Scientist: The target is a DUF4369 domain-containing protein from Xanthomonas, and the binder is a minibinder of 76 residues folded as three helices. Here are both starting sequences.
Target: MRGSLSLQRLLPLALLALACGAGAAPPTPGVYLADGGDRLDVARDADGLGFSLDVTGANGHTCALDGTLQGELGFTRAHDDDPASLCRTRLHAEGDAIRVEALTPDSCRDYCGARAWFEGDYRRAAPACVPEAAEATRARFLRQYQAKDYANAERTLAALLDGCGKTLFWLDAAQVRTDLALTQYHLGDRAGCLRTLAPVLERAGSGAEDVRNSLPPSDADGFLPIARAAWHNAALCKAPPR
Starting binder: MTKKEEYELLSAEVREFLEEYSAKPGLSARSQYLLISLEAELEDFEESFGKNPSKKLIEIFERSFERFKKMMERLN

A model of the two together, with the target as the first chain:
Amino acid sequence: MRGSLSLQRLLPLALLALACGAGAAPPTPGVYLADGGDRLDVARDADGLGFSLDVTGANGHTCALDGTLQGELGFTRAHDDDPASLCRTRLHAEGDAIRVEALTPDSCRDYCGARAWFEGDYRRAAPACVPEAAEATRARFLRQYQAKDYANAERTLAALLDGCGKTLFWLDAAQVRTDLALTQYHLGDRAGCLRTLAPVLERAGSGAEDVRNSLPPSDADGFLPIARAAWHNAALCKAPPR
Amino acid sequence: MTKKEEYELLSAEVREFLEEYSAKPGLSARSQYLLISLEAELEDFEESFGKNPSKKLIEIFERSFERFKKMMERLN
Repeated sequence: MRGSLSLQRLLPLALLALACGAGAAPPTPGVYLADGGDRLDVARDADGLGFSLDVTGANGHTCALDGTLQGELGFTRAHDDDPASLCRTRLHAEGDAIRVEALTPDSCRDYCGARAWFEGDYRRAAPACVPEAAEATRARFLRQYQAKDYANAERTLAALLDGCGKTLFWLDAAQVRTDLALTQYHLGDRAGCLRTLAPVLERAGSGAEDVRNSLPPSDADGFLPIARAAWHNAALCKAPPR
Repeated sequence: MTKKEEYELLSAEVREFLEEYSAKPGLSARSQYLLISLEAELEDFEESFGKNPSKKLIEIFERSFERFKKMMERLN
């Protein structure tokens, strides 16, 4: 056996000790998004590390939870001062994602409407995709559009849709597509307009009855104004140029 | 306070919240959807309470309203 074997033995033991000591890391502060825009915040405040979950399910049902973190274990405030009523969660961090699990699903249901649930994977949002940043981008689009600066307005919304589309709430994504399509119409890009509208038109079908028959009532009511704009813009983009 | 008085106060508070936000310009499609959804839940609550008044219905709807308020505050 050679002297280099002592270093090799030290390397394996040091790596094992580091792996054992490094266990699952606690979640780090930040904004995390699921596909469709469900939101987990992790933040440090005066009470230590905390979390909040904001989830939107079918027909406008919601979850809203907030609480404290002890490592990867989350604890909401108990109802009526009964500790057994608190919702216990696990926020398991791995890479840029957090997997959220309900450890006490029966008590966790009290924080949700019947058609909403918060378990799943939440990925750290890119800076541009943080909801507040996405809203600022939509405000910049509106100023550009109102100034008739359609080239910049198109670039602004196209970048938002390309970079953040998976984590936009589905009605906001539909509105962004509808606004982008109208902007493309003003630029004379009728083929781009129709491509941008296609996913919205597929959901909308041919009229309000199709929307009402395919969606829960609140979802249909939320979507119908957007669907009407999409049908209008599609007609504009299909019409012969004059 | 009686169940009826709690019901009336909660219903009035929710209507005031809906009116306040409906007057705001520039609400996102998600914010408008949440208001539509809350209004539908208020109507369901009022119908259910009218048929069978209960403190449990008040508690359930109050928790739902608190969720809507929290989400609207974060969006706006």
Where on the target does the binder sit, and how firm is the evidence?

Colleague: It sits on a mixed surface. One part is strand, running from the target's Ser52 to Asp66 with Arg39 and Asp41 alongside. The other is loop and helix, including Phe169, Leu171, Asp172, Ser218 and Asp221. Acidic side chains are common, with greasy patches and exposed backbone between them. The binder's helix 2 covers Phe169 to Asp221 and reaches Gly60, while its helix 3 lies along the strands. Nothing here has been tested at the bench: the structures and every effect on binding are a model's predictions.

Scientist: Start on helix 3, with tyrosine in place of Phe68. What consequence do you predict for target engagement?

Colleague: Phe68 packs against the target's Thr62. With tyrosine, engagement is probably stronger, so this design becomes the incumbent. Tyr68 keeps Thr62 and adds a hydrogen bond to the backbone of Gly60. The likely reason is the hydroxyl, which gives the ring a polar partner. The binder's Tyr33 also gains contacts, with Thr56 and the backbone of Gly57 and Asn59.

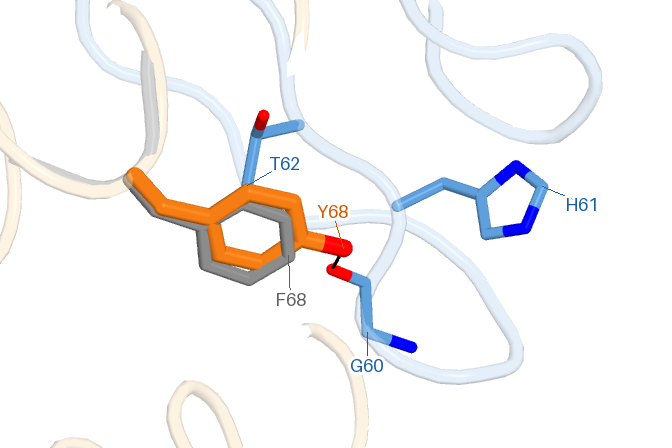
Tyrosine (orange) in place of Phe68 (gray), with the target's Gly60, His61 and Thr62 in blue. Throughout, dashed lines are the polar contacts of just the one model drawn; the text follows the consensus of the predictions, so the two can differ.

Scientist: Next, tryptophan in place of Arg67, also on helix 3. What binding outcome is expected?

Colleague: Arg67 hydrogen-bonds to Thr62, both side chain and backbone, and lies against Cys63, Ala64, Tyr111 and Cys112. Binding is probably much diminished, and the incumbent stands. The model finds no dependable placement for Trp67, so no new contacts can be named. I infer that a bulky, uncharged ring is a poor stand-in for arginine's hydrogen bonding.

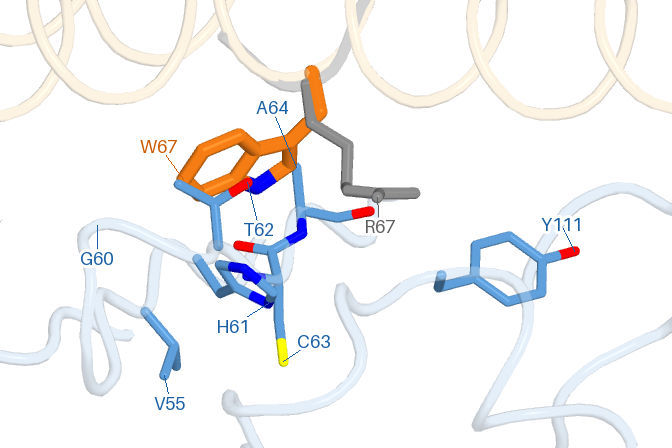
Tryptophan in place of Arg67, laid onto the earlier design's pose, near the target's Val55, Gly60, His61, Thr62, Cys63, Ala64 and Tyr111.

Scientist: On helix 2, is histidine in place of Ile36 tolerated without loss of affinity?

Colleague: Ile36 packs on the target's Ser218 and Asp221. The prediction is no: much affinity is lost, and the incumbent is kept. His36 holds no steady contact, and the binder's Ala29 loses its backbone hydrogen bond to Asp172. Perhaps a polar ring suits this spot less than a compact greasy side chain.

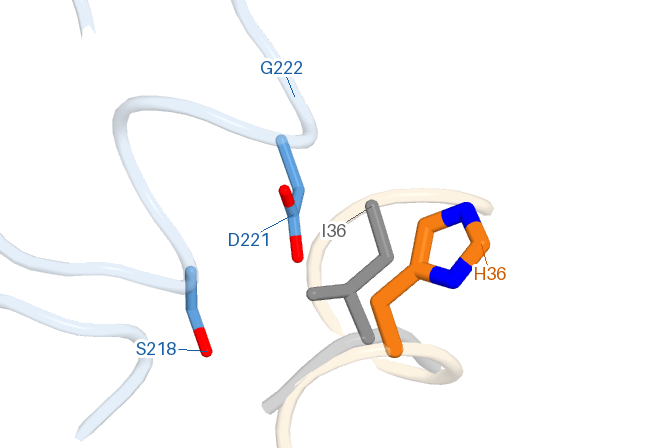
Histidine in place of Ile36, with the target's Ser218, Asp221 and Gly222.

Scientist: Then try methionine in place of Ile36, which stays nonpolar. What outcome for binding would you anticipate?

Colleague: The side chain being replaced is the same one, resting on Ser218 and Asp221. I'd anticipate a steep decline, so this design is dropped. Met36 still touches Asp221 but not Ser218, and Ala29 again loses its bond to Asp172. Methionine is longer and more flexible than isoleucine, which may matter, though the contacts don't fully explain so large a drop.

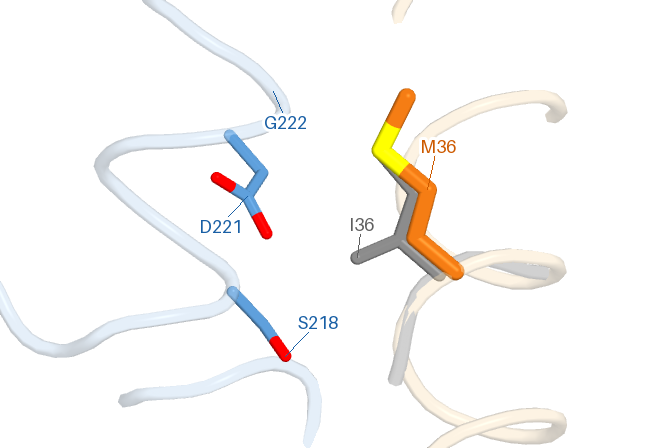
Methionine in place of Ile36, with the target's Ser218, Asp221 and Gly222.

Scientist: Hypothetically, would threonine in place of Arg30, on helix 2, make this binder worse at binding the target or better?

Colleague: Arg30 hydrogen-bonds to Thr56 and to the backbone of Gly37, packs on Phe169, and bonds through its own backbone to Asp172. The model says far worse, and the incumbent remains. Thr30 keeps Phe169 and hydrogen-bonds to Asp172, but the links to Thr56 and Gly37 are gone. The simplest inference is that threonine is too short to reach them.

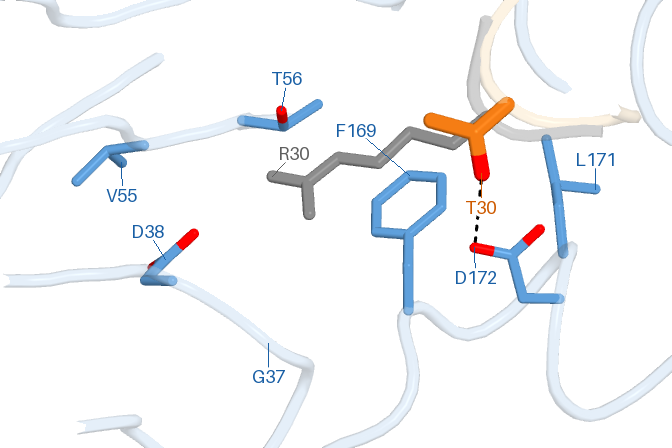
Threonine in place of Arg30, with the target's Gly37, Asp38, Val55, Thr56, Phe169, Leu171 and Asp172.

Scientist: Back on helix 3, predict the consequence of arginine in place of Lys70 for target engagement.

Colleague: Lys70 makes a salt bridge with the target's Asp66. Engagement is probably stronger with arginine, and this design is the new incumbent. Arg70 pairs with both Asp54 and Asp66, hydrogen-bonds to the backbone of Leu53 and Leu65, and packs on Ala64. Both side chains are positive, but arginine can form more hydrogen bonds at once, which probably helps here.

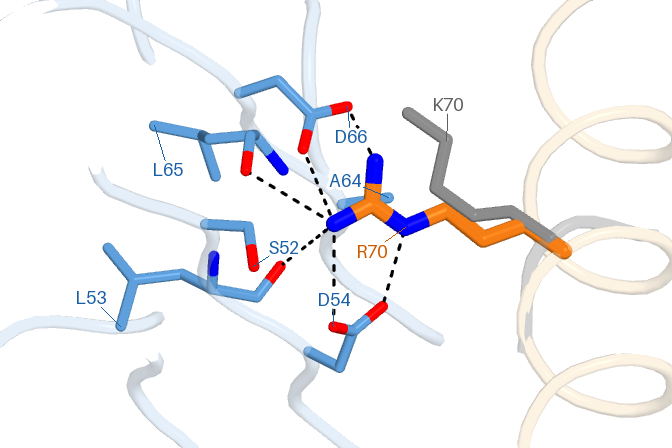
Arginine in place of Lys70, with the target's Ser52, Leu53, Asp54, Ala64, Leu65 and Asp66.

Scientist: Asp221 is acidic, so consider lysine in place of Ile36. What is the expected binding outcome?

Colleague: Ile36 still packs on Ser218 and Asp221 in this incumbent. Binding is probably much diminished, and the substitution is not kept. Lys36 finds no steady contact, not even with Asp221, and Ala29 loses its bond to Asp172 once more. An acidic neighbor evidently isn't enough to settle a lysine here; losing the greasy contact probably costs more.

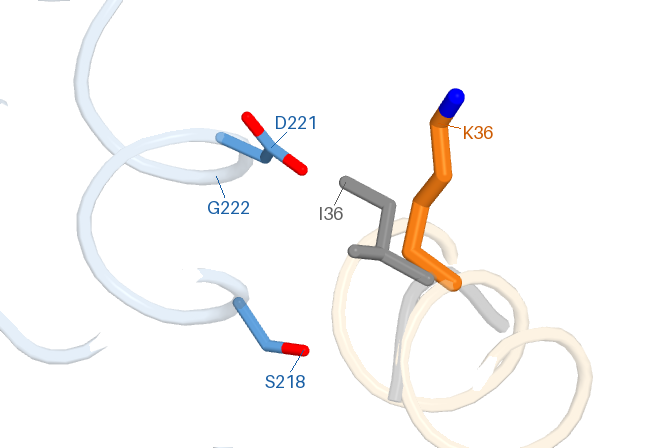
Lysine in place of Ile36, with the target's Ser218, Asp221 and Gly222.

Scientist: Now a pair on helix 3: threonine in place of Tyr68 and tyrosine in place of Arg70. Is the pair tolerated without loss of affinity?

Colleague: Tyr68 hydrogen-bonds to the backbone of Gly60, and Arg70 has its salt bridges to Asp54 and Asp66 plus the backbone bonds. The prediction is no: affinity is lost, and the incumbent stays. Thr68 has no steady contact, and Tyr70 keeps only Ala64. The uncharged Tyr70 can't form those salt bridges, a plausible cause, but this design can't divide the loss between the two.

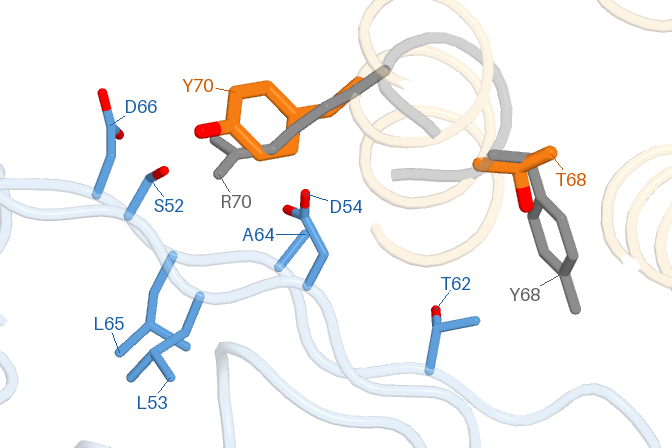
Threonine in place of Tyr68 and tyrosine in place of Arg70, with the target's Ser52, Leu53, Asp54, Thr62, Ala64, Leu65 and Asp66.

Scientist: Take position 68 alone, then, with leucine in place of Tyr68. What would you anticipate for binding?

Colleague: At stake is Tyr68's hydrogen bond to the backbone of Gly60. I'd anticipate essentially no change, so the incumbent is retained. Leu68 only grazes Thr62, and the binder's Ser37 loses its hydrogen bonds to the backbone of Asn59 and Gly60. Since leucine can't make the lost bond, that bond probably contributes little in this context.

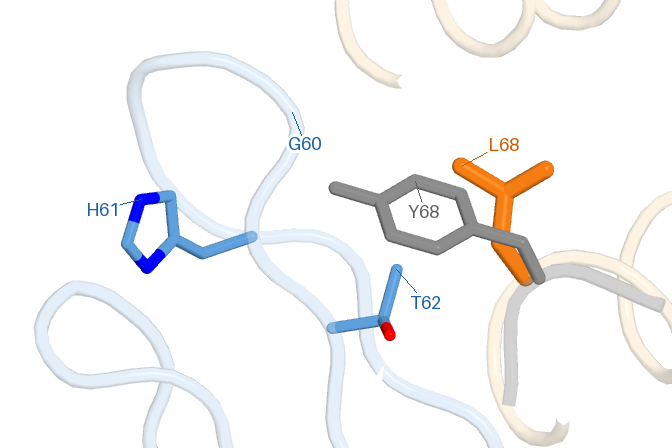
Leucine in place of Tyr68, with the target's Gly60, His61 and Thr62.

Scientist: Another pair: arginine in place of Tyr33 and glutamate in place of Arg67. Would it make the binder worse at binding the target, or better?

Colleague: Tyr33 has the broadest contacts on helix 2: it packs on Gly60, Phe169, Leu171 and Ser218, and hydrogen-bonds to Asp219 and to the backbone of Gly57, Asn59 and Gly60. Arg67 holds Thr62 and the surface around it. Far worse, by the model, and the incumbent stands. Neither new side chain has a dependable placement. Swapping a ring for a charge at 33 and reversing the charge at 67 could each hurt; their shares can't be separated.

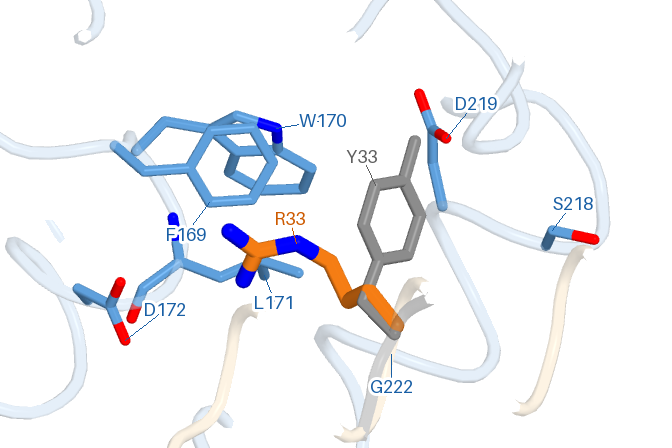
Arginine in place of Tyr33, laid onto the earlier design's pose, near the target's Phe169, Trp170, Leu171, Asp172, Ser218, Asp219 and Gly222.

Scientist: One substitution on each helix now: histidine in place of Arg30 and isoleucine in place of Met71. What consequence do you predict for engagement?

Colleague: Arg30 bonds to Thr56 and Asp172 and packs on Phe169, while Met71 packs on Asp54. Engagement is probably stronger, and this design takes over as the incumbent. His30 keeps all of Arg30's contacts and also packs on Thr56; Ile71 touches Thr62 as well as Asp54. Histidine's ring, unlike threonine, seems large enough to span Thr56 and Phe169. The gain belongs to the pair, since neither is tried alone.

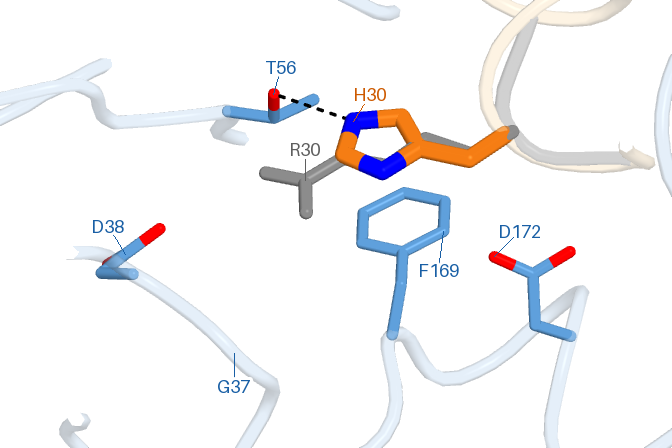
Histidine in place of Arg30, with the target's Gly37, Asp38, Thr56, Phe169 and Asp172.

Scientist: Return to position 67, with tyrosine in place of Arg67. What binding outcome is expected?

Colleague: The arginine still hydrogen-bonds to Thr62 and packs on Cys63, Ala64, Tyr111 and Cys112. Binding is probably much diminished, and the incumbent is unchanged. Tyr67 does find contacts, packing on Asp54, Val55, Thr62 and Ala64 and hydrogen-bonding to Thr56, but it gives up Tyr111 and both cysteines. As with tryptophan, an aromatic ring apparently can't replace arginine's hydrogen bonds to Thr62.

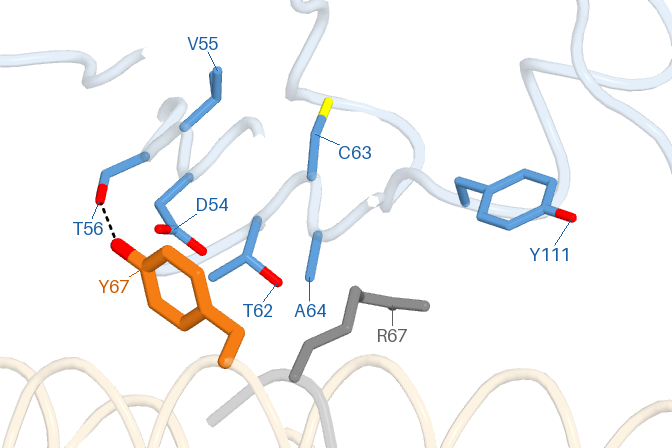
Tyrosine in place of Arg67, with the target's Asp54, Val55, Thr56, Thr62, Cys63, Ala64 and Tyr111.

Scientist: On helix 1, is serine in place of Ala12 tolerated without loss of affinity?

Colleague: Ala12 has no steady contact with the target. Yes, it's probably tolerated with affinity unchanged, so the incumbent stays. Ser12 makes no contact either, which fits the flat result.

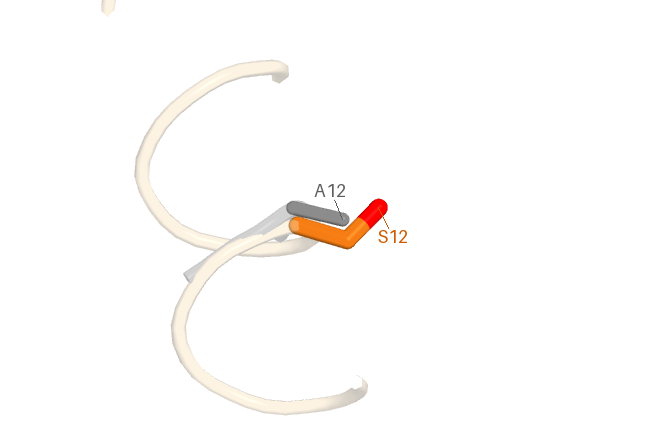
Serine in place of Ala12, with no target residue close enough to be drawn.

Scientist: Next, phenylalanine in place of Tyr7 on helix 1, together with tyrosine in place of Ala40 on helix 2. What would you anticipate?

Colleague: Tyr7 touches nothing on the target, and Ala40 only brushes Ser218. Essentially no change is predicted, and the incumbent is kept. Phe7 is equally idle, yet Tyr40 packs on Pro217 and Ser218 and hydrogen-bonds to Asp221. Why those added contacts bring no predicted gain isn't clear from the structure.

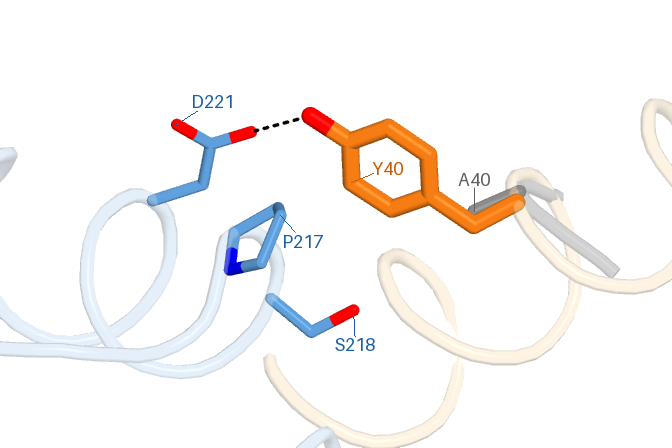
Tyrosine in place of Ala40, with the target's Pro217, Ser218 and Asp221.

Scientist: Would serine in place of Tyr68 make binding worse or better?

Colleague: Tyr68 packs on Thr62 and hydrogen-bonds to the backbone of Gly60. Neither better nor worse, the model suggests, and the incumbent holds. Ser68 is small and only skims Thr62. With leucine also neutral, the position looks forgiving in these later designs.

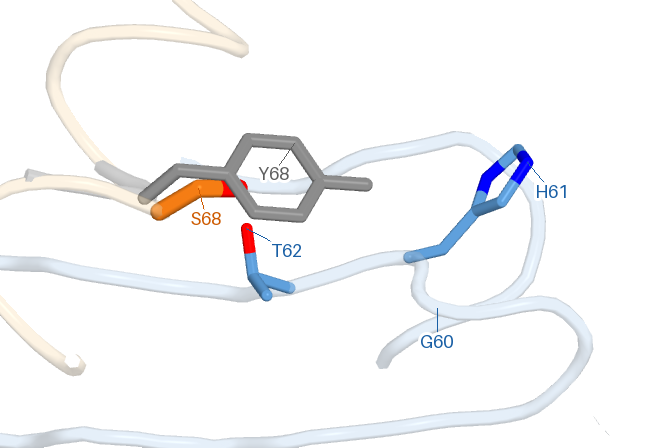
Serine in place of Tyr68, with the target's Gly60, His61 and Thr62.

Scientist: Consider valine in place of Ala29 on helix 2 with isoleucine in place of Glu59 on helix 3. What happens to engagement?

Colleague: Ala29 packs on Leu171 and Asp172 and bonds to Asp172 through its backbone; Glu59 has no steady contact. Probably no change in engagement, so the incumbent remains. Val29 reaches further, to Gln175 and Ile226, but the backbone bonds to Asp172 from 29 and His30 disappear. Ile59 just grazes Asp81. Greasy gains may offset the lost bonds, though the pair can't show which substitution does what.

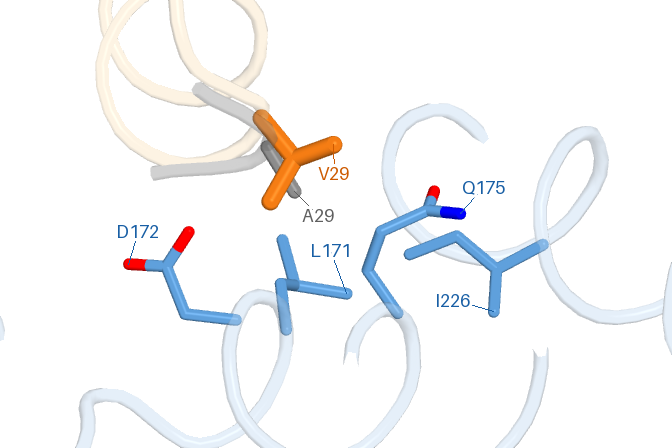
Valine in place of Ala29, with the target's Leu171, Asp172, Gln175 and Ile226.

Scientist: What about alanine in place of Ser31, on helix 2?

Colleague: Ser31 has no steady contact with the target. Binding is probably unchanged, and the incumbent stands. Ala31 makes no contact either, as expected for a position off the interface.

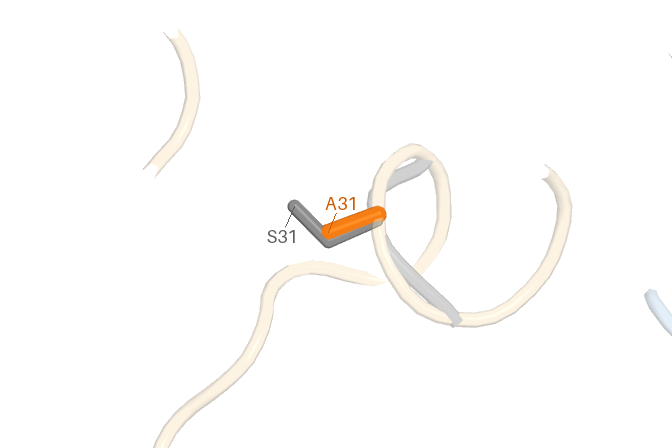
Alanine in place of Ser31, with no target residue close enough to be drawn.

Scientist: And alanine in place of Ser37, also on helix 2: is it tolerated?

Colleague: Ser37 hydrogen-bonds to the backbone of Asn59 and Gly60 and packs on Gly60. Yes, probably, with affinity unchanged; the incumbent is kept. Ala37 still packs on Gly60, and Tyr68 now touches that glycine too. The serine's hydrogen bonds seem to add little.

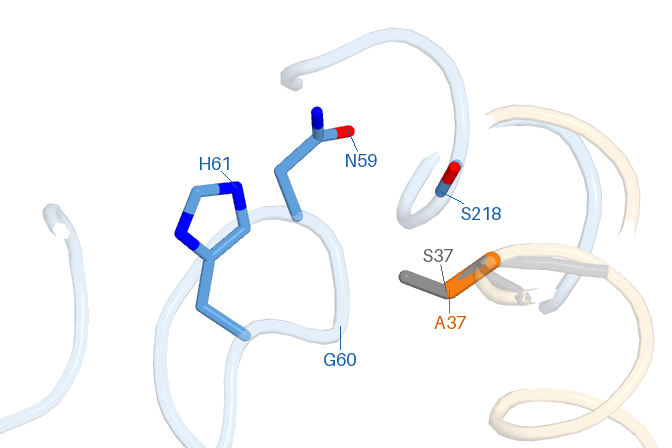
Alanine in place of Ser37, with the target's Asn59, Gly60, His61 and Ser218.

Scientist: So which design is the overall best?

Colleague: The one carrying histidine at 30, tyrosine at 68, arginine at 70 and isoleucine at 71. It is predicted to bind far better than the start, with a confidently modelled interface.
Final binder: MTKKEEYELLSAEVREFLEEYSAKPGLSAHSQYLLISLEAELEDFEESFGKNPSKKLIEIFERSFERYKRIMERLN

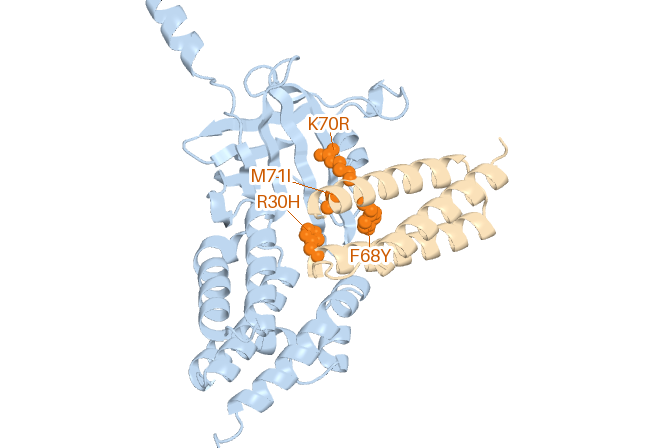
The whole final complex, with the target in pale blue, the binder in pale orange and the side chains that differ from the start as orange spheres.

Scientist: What does this target want from a binder, then?

Colleague: On helix 3, the predictions favor arginine at 67, bonded to Thr62; tryptophan and tyrosine both fail there, and glutamate fails alongside a change at 33. They favor arginine over lysine at 70, between Asp54 and Asp66. On helix 2, they favor isoleucine at 36, against Ser218 and Asp221; histidine, lysine and even methionine are costly. Position 30 needs a side chain that reaches both Thr56 and Phe169, so avoid threonine. Histidine does well there, but only alongside isoleucine at 71, so its own share is unknown.

Tyr33 has the widest contacts and is worth keeping, though it is never tested alone. Position 68 is looser: tyrosine is predicted to beat phenylalanine early on, yet leucine and serine later match it. Ser37 tolerates alanine, and changes at 7, 12, 31 and 40 leave predicted binding flat. Above all, new contacts alone don't guarantee a gain, as Tyr40 and Tyr67 show.